# Side-chain swaps in a minibinder against UDP-N-acetylglucosamine kinase

The target is UDP-N-acetylglucosamine kinase from Actinomycetes. The site combines a short loop, the helix that follows it and parts of neighbouring helices, and the binder is a helical miniprotein of 75 residues. All structures here are computed rather than measured, as is each verdict on whether a swap helps, harms or preserves binding.

Target sequence: MSAADAPHAVLLTGTVGAGKTTVAAAVGDLLMAAGVPNAVVDLDELRRSWPCPPGDPFNLDLELRNLGPVAANYLDAGARRLVLAGVVETRVHVERYRDVLGIGLTVCRLRVDPAVVQQRLVRRHGGDGPALRWHAKRAVELEDVLDSVQAYEVEVVAGLDPPALVAQGVLQALGWS

Starting binder: MANLSEERREAVIAELLEDVRDFLEGNPVGIDPEAAVEEFKKRYENLSDEELIAFVKAQRWRNGDHDPEGFGDLQ

Predicted complex (target, then binder):
Amino acid sequence: MSAADAPHAVLLTGTVGAGKTTVAAAVGDLLMAAGVPNAVVDLDELRRSWPCPPGDPFNLDLELRNLGPVAANYLDAGARRLVLAGVVETRVHVERYRDVLGIGLTVCRLRVDPAVVQQRLVRRHGGDGPALRWHAKRAVELEDVLDSVQAYEVEVVAGLDPPALVAQGVLQALGWS
Amino acid sequence: MANLSEERREAVIAELLEDVRDFLEGNPVGIDPEAAVEEFKKRYENLSDEELIAFVKAQRWRNGDHDPEGFGDLQ
């Protein structure tokens, strides 16, 4: 097998409510259906620890410290593709992921109509409460960051597509299909 | 190479469209649902047999159907 058989990771990024976790799972399912050993990681689960340290309210340092061993374990178990879902806001942050993973990494942005994003947040958080207001505002802020920083190599416009079709688009954009 | 009869292709596409209808119900943003379903049907009809099989296997797996014999109806 050539260098094309080397393990590779995708980091699916996008604003809050863009469907990153749902699409990542669908990518993993399509890889499984194609016989491609893979692992799917929701990066938010690697940082879900309380309390957060001062100066790192999103627990980024812990997330990265957990990611290294987790990725290594999946690769040791035979995974040839890693599908990561998470928010990445800066090029420095992207480089930290590359350093921790030690394999090729492509950052793929999922773009979703802002109205669809807001509607998804309403469904997730229920009526008009503090959680919805925070996430709705955060979604707009993150969209602006992604547009200005452009710390990704590939973009997939999800539109109103179901997750499986978005995931197929991701695989095509990566050349993994 | 995967090879589905025309009848099996139609059945697989109908199964995939059930997920599309569920998705549209959860994401109603200014779209005529029947027009949207028809558009996705056309996209599925343009997929190869291999792509359709991958889609329905993925969908069944996600829905908890972990057939150890490889989904015999797709052969």
């Amino acid at each position: 097998m050539s260098a094309a058989d080397a393990p590779h990771a995708v980091l699916l990024t996008g604003t809050v409510g863009a469907g990153k976790t749902t699409v990542a799972a669908a990518v993993g399912d399509l890889l499984m259906a194609a016989g491609v050993p893979n692992a799917v990681v929701d990066l938010d689960e690697l940082r879900r620890s309380w309390p957060c340290p001062p100066g790192d309210p999103f627990n980024l340092d812990l997330e990265l410290r957990n990611l290294g061993p987790v990725a290594a374990n999946y690769l040791d178990a035979g995974a040839r593709r890693l599908v990561l879902a998470g928010v990445v806001e800066t090029r420095v942050h992207v480089e930290r992921y590359r350093d921790v993973l030690g394999i090729g990494l492509t950052v793929c942005r999922l773009r979703v109509d802002p109205a669809v994003v807001q509607q998804r947040l309403v469904r997730r958080h229920g009526g008009d409460g503090p959680a919805l207001r925070w996430h709705a505002k955060r979604a707009v802020e993150l969209e602006d960051v992604l547009d200005s920083v452009q710390a990704y190599e590939v973009e997939v416009v999800a539109g109103l597509d179901p997750p499986a079709l978005v995931a197929q688009g991701v695989l095509q954009a990566l050349g993994w299909s | 190479m995967a090879n589905l009869s025309e009848e099996r292709r139609e059945a697989v596409i109908a199964e995939l469209l059930e997920d599309v209808r569920d998705f549209l119900e959860g994401n109603p943003v200014g779209i005529d649902p029947e027009a949207a379903v028809e558009e996705f049907k056309k996209r599925y009809e343009n997929l190869s047999d291999e792509e359709l099989i991958a889609f329905v296997k993925a969908q069944r797996w996600r829905n908890g159907d972990h057939d150890p014999e490889g989904f015999g109806d797709l052969q």

At the start, binder F23 lies along the target stretch from L160 to P163, and binder R43 forms a salt bridge with target D161. The binder's third helix sets F55 among target L30, A164, L165 and Q168.

## F23->V

The swap F23->V is predicted to weaken binding relative to the starting design. The phenylalanine, in the binder's first helix, covers target L160, D161, P162 and P163, whereas the valine variant cannot be placed reliably. Aromatic rings stack well against prolines, and valine is probably too short to substitute.

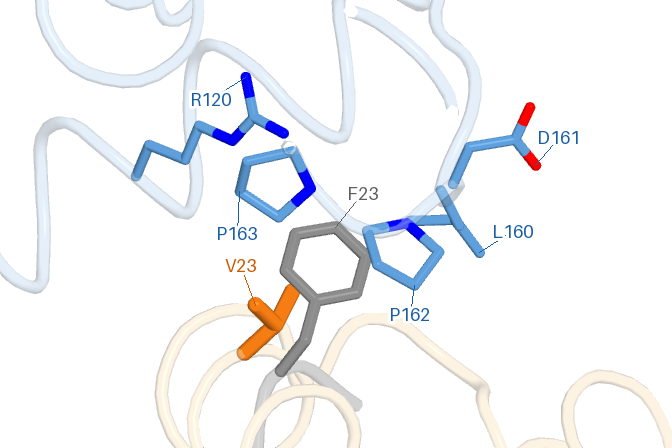
F23->V near target R120 and L160 to P163, with the old side chain gray, the new one orange and target residues blue. Here and below, any dashes link polar atoms that lie close in one sampled model; the discussion ignores those that don't recur across predictions.

## I31->S, F55->A and N63->L

Together, I31->S, F55->A and N63->L come out behind the start in the prediction. Beforehand, binder I31 rests on target L160, F55 bridges target L30 and the helix carrying L165, and N63 has no lasting contact. The variant's position is uncertain. Lost nonpolar surface is a plausible cause, though no single swap can be blamed.

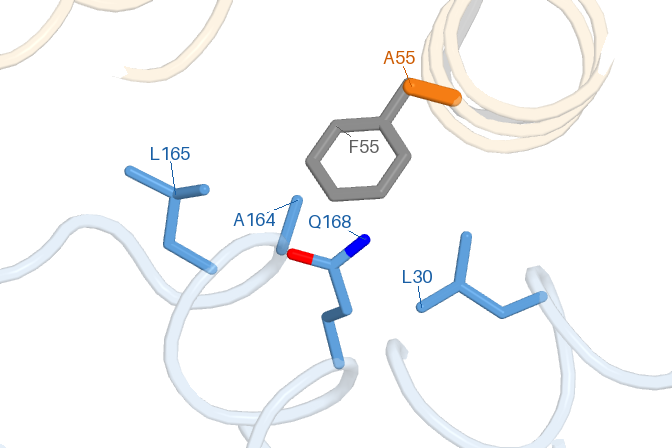
F55->A laid onto the earlier design's pose, with target L30, A164, L165 and Q168.

## A54->I

A54->I is predicted to strengthen binding. In the binder's third helix, alanine only grazes target L30 and A33, while isoleucine settles against A33 and A34. Those small target side chains appear to leave room for a larger nonpolar partner. This variant becomes the best design so far.

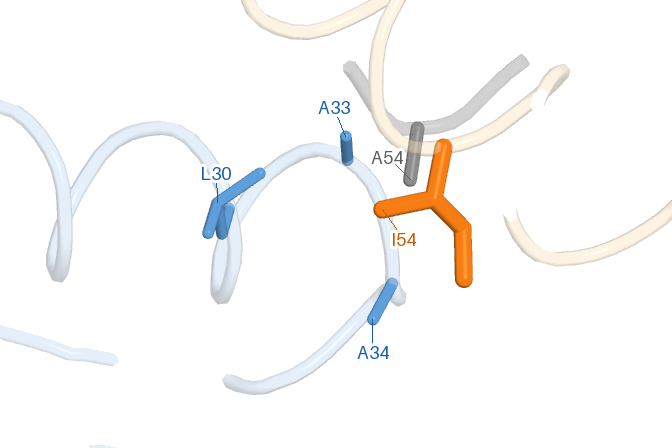
A54->I beside target L30, A33 and A34.

## G26->T and F55->A

With G26->T and F55->A, the prediction falls far behind the best design so far. In the starting model, binder G26 makes a backbone hydrogen bond to target R123, and F55 sits between target helices. The variant has no dependable placement. Losing the ring may leave a gap, and threonine may strain the backbone, but these effects cannot be separated.

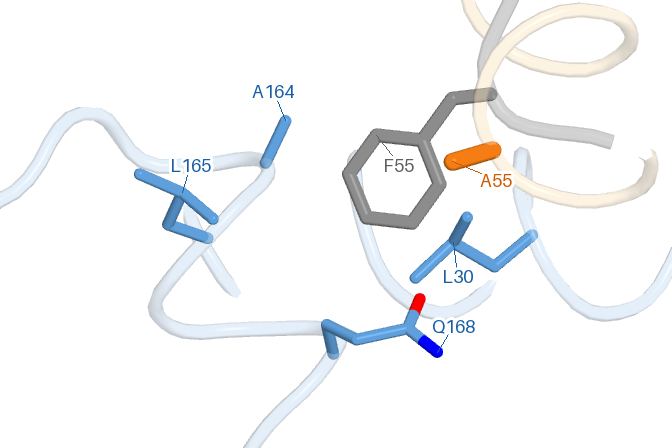
F55->A with target L30, A164, L165 and Q168.

## F40->Y, L47->F and E51->L

The combination of F40->Y, L47->F and E51->L comes out far ahead in the prediction. In the binder's second helix, Y40 retains the ring's contacts with target D161, P162 and L165, adding hydrogen bonds to D161 and the L160 backbone. Binder L47 and E51 only brush target Q168; now F47, in a loop, leans on target L165, and L51 lies against Q168. Binder F23 also gains contact with target L160 as I31 loses it.

The added hydroxyl and the fuller nonpolar coverage may both contribute. All three swaps join I54 in the best design so far.

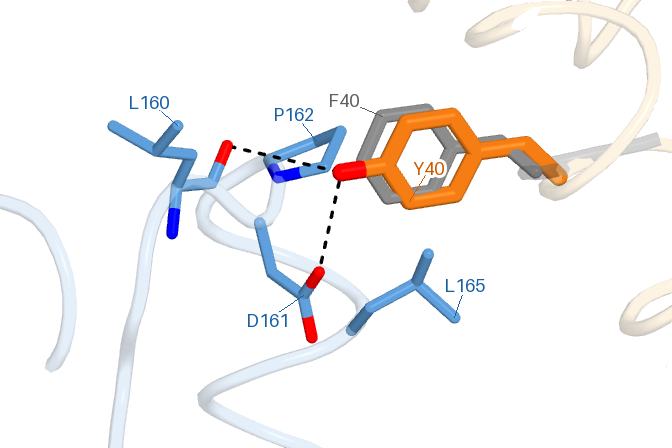
F40->Y with target L160, D161, P162 and L165.

## I54->A and F55->A

Pairing I54->A with F55->A is predicted to weaken binding greatly. Binder I54 fits against target L30, A33 and A34, which A54 hardly reaches. A55 keeps target Q168 but loses L30, A164 and L165. Binder F47 and L51 pick up target Q168 and Q172 respectively, apparently too little to offset the thinned helix face.

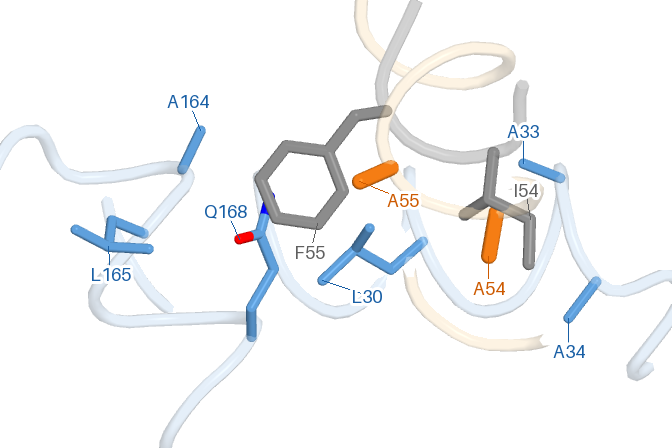
I54->A and F55->A facing target L30, A33, A34, A164, L165 and Q168.

## F55->S

On its own, F55->S lands far behind in the prediction. Serine hydrogen-bonds to target Q168 but gives up the ring's contacts with L30, A164 and L165, and binder F47 and L51 change partners. A small polar group seems a poor exchange for a ring in this largely nonpolar patch.

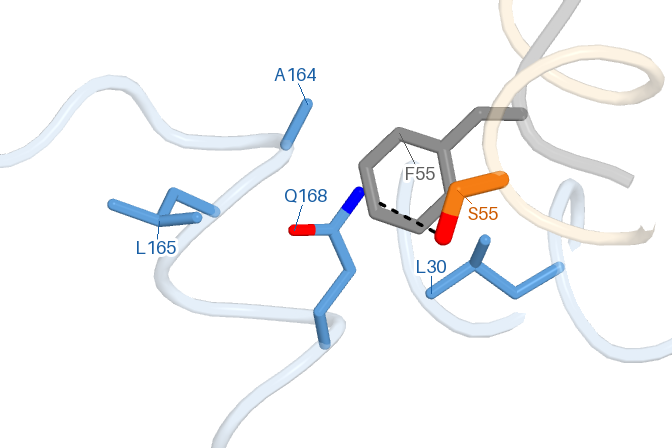
F55->S among target L30, A164, L165 and Q168.

## F55->V

F55->V is predicted to weaken binding. Of the ring's contacts, valine retains only a faint touch on target L30, and neighbouring binder I54 loses target L30 and A33. The setback is smaller than with serine, suggesting that nonpolar character helps but reach also matters. F55 stays.

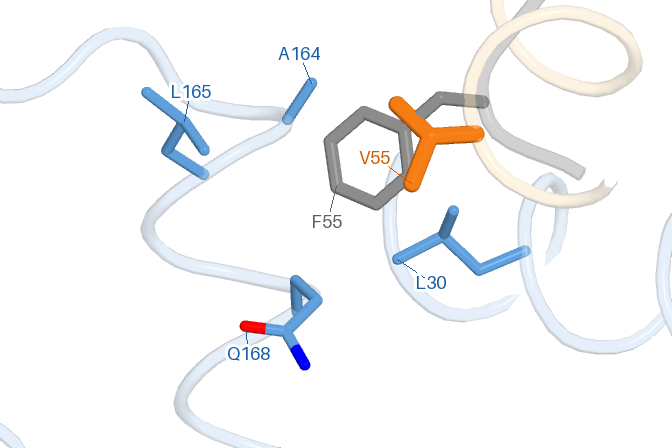
F55->V against target L30, A164, L165 and Q168.

## P28->D and A58->L

The variant carrying P28->D and A58->L comes out far behind in the prediction. Binder P28, in a loop, skims target Q119 and R123, while aspartate finds no stable partner. L58 meets target D29 and L30 just as alanine does, but binder I54 loses target L30 and F23 loses target L160. Leucine may crowd the interface, or removing proline may loosen the loop; the contacts do not settle it.

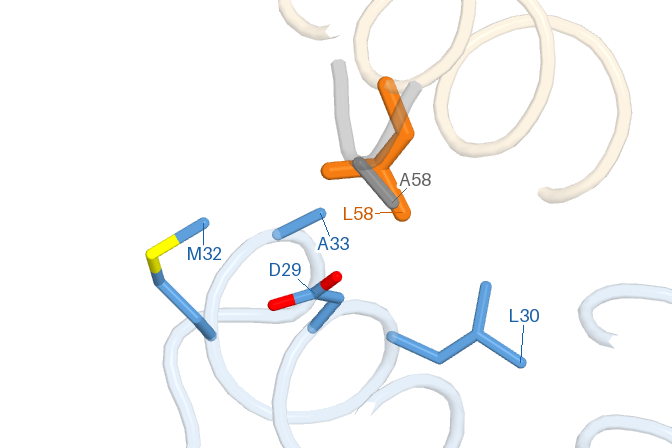
A58->L near target D29, L30, M32 and A33.

## F23->W, N27->S and D73->E

Combining F23->W, N27->S and D73->E leaves predicted binding about the same. Binder W23 still covers target D161 to P163 and adds hydrogen bonds to the backbone of L160 and D161. S27 loses the asparagine's hydrogen bond to target R123, and binder position 73 has no regular contact either way. A gain and a loss may cancel, and none of these swaps is carried forward.

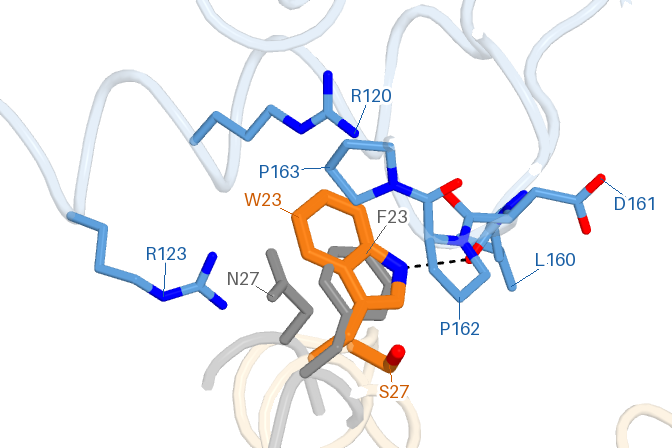
F23->W and N27->S with target R120, R123 and L160 to P163.

## F23->L, L51->P and F55->M

F23->L, L51->P and F55->M together are predicted to weaken binding sharply. Binder L23 keeps only P162 of the ring's target partners, P51 scarcely reaches target Q168, and M55 holds target L30 and Q168 without A164 or L165. The salt bridge from binder R62 to target D29 also disappears. Both missing rings could matter, as could proline's tendency to disturb a helix.

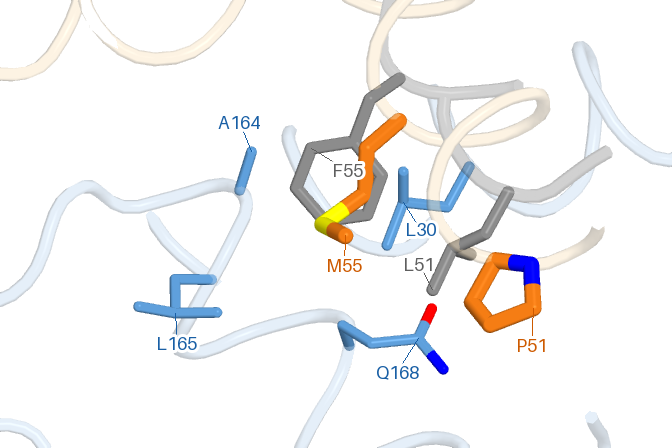
F55->M and L51->P with target L30, A164, L165 and Q168.

## Y40->V and R43->V

Making Y40->V and R43->V puts the variant far behind in the prediction. Both original binder residues engage target D161, Y40 by a hydrogen bond and R43 by a salt bridge. No trustworthy arrangement emerges for the variant. Valine's side chain can form neither interaction, which probably leaves the target's carboxylate short of partners.

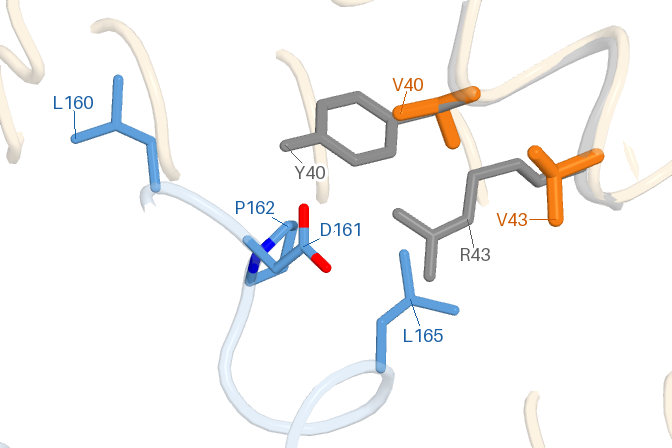
Y40->V and R43->V laid onto the earlier design's pose, with target L160, D161, P162 and L165.

## V20->Y

V20->Y is predicted to weaken binding by a wide margin. In the binder's first helix, valine is only just within reach of target P162, and tyrosine makes fuller contact. However, binder F23 loses target L160 and binder L51 loses target Q168. The bulky ring may gain its own contact by displacing others.

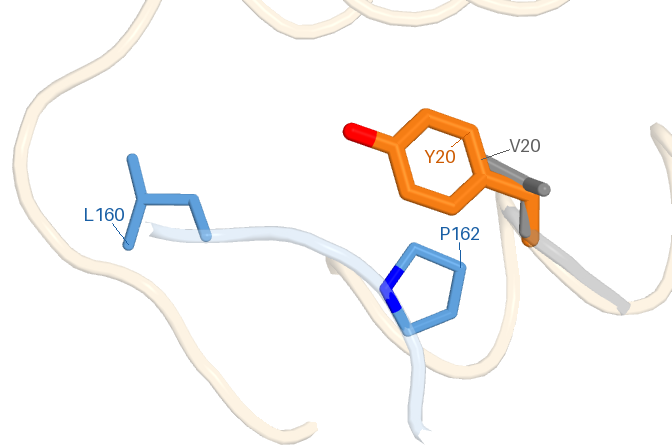
V20->Y beside target L160 and P162.

## F23->W and V29->Q

With F23->W and V29->Q, the variant comes out ahead in the prediction. Binder W23 trades phenylalanine's nonpolar contact with target L160 for a hydrogen bond to its backbone, while still covering D161 to P163. Binder Q29, in a loop, keeps valine's contact with target L160 and also bonds to its backbone. The salt bridge between binder R62 and target D29 is lost.

Supplying donors to the target loop plausibly explains the gain, though neither swap is tested alone. Both enter the best design so far.

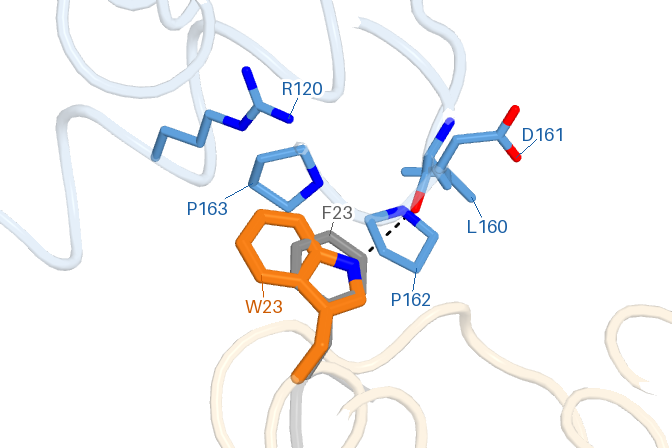
F23->W with target R120 and L160 to P163.

## G26->D

G26->D makes little difference to predicted binding. Glycine and aspartate alike have only glancing contact with target R123, so the new charge seems to find no firm partner. Binder R62 regains its salt bridge to target D29 without evident benefit, and G26 is retained.

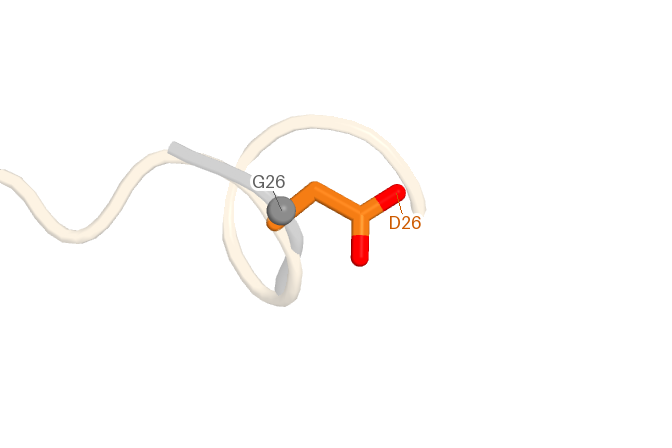
G26->D, with no target residue close enough to be drawn.

## The final design and what the target favors

The best design overall carries F23->W, V29->Q, F40->Y, L47->F, E51->L and A54->I, and is predicted to bind far more strongly than the start, with a confidently modelled interface.

Final binder: MANLSEERREAVIAELLEDVRDWLEGNPQGIDPEAAVEEYKKRYENFSDELLIIFVKAQRWRNGDHDPEGFGDLQ

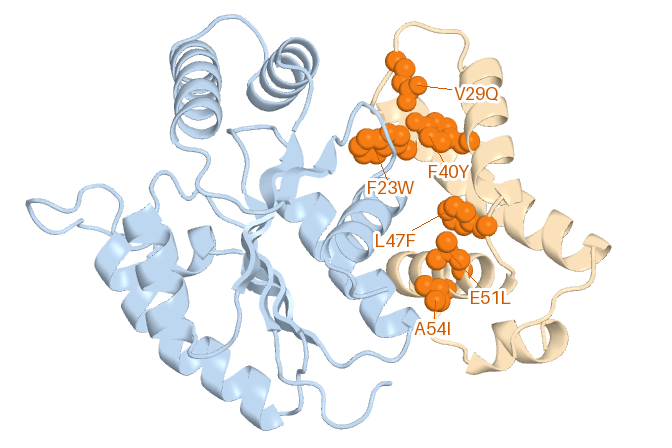
The whole final complex, with the target pale blue, the binder pale orange and side chains that differ from the start as orange spheres.

Along target L160 to P163, the predictions favor aromatic rings over the prolines, combined with hydrogen-bond donors. Binder W23 and Q29 address the L160 backbone, while Y40 and positively charged R43 engage target D161.

Across the target's helices, they favor nonpolar coverage. The clearest cases are a large aromatic at binder position 55, reaching target L30 and L165, and isoleucine at 54, against target A33 and A34. Binder Y44, F47, L51, A58 and W61 complete this surface, though their individual contributions are untested.

The predictions argue against shrinking binder positions 23 or 55, replacing Y40 and R43 together with valine, or putting a bulky tyrosine at 20. Leucine at 58 and proline at 51 are suspect, but appear only alongside other swaps. Added bulk seems most useful where it fills open space and leaves the main contacts in place.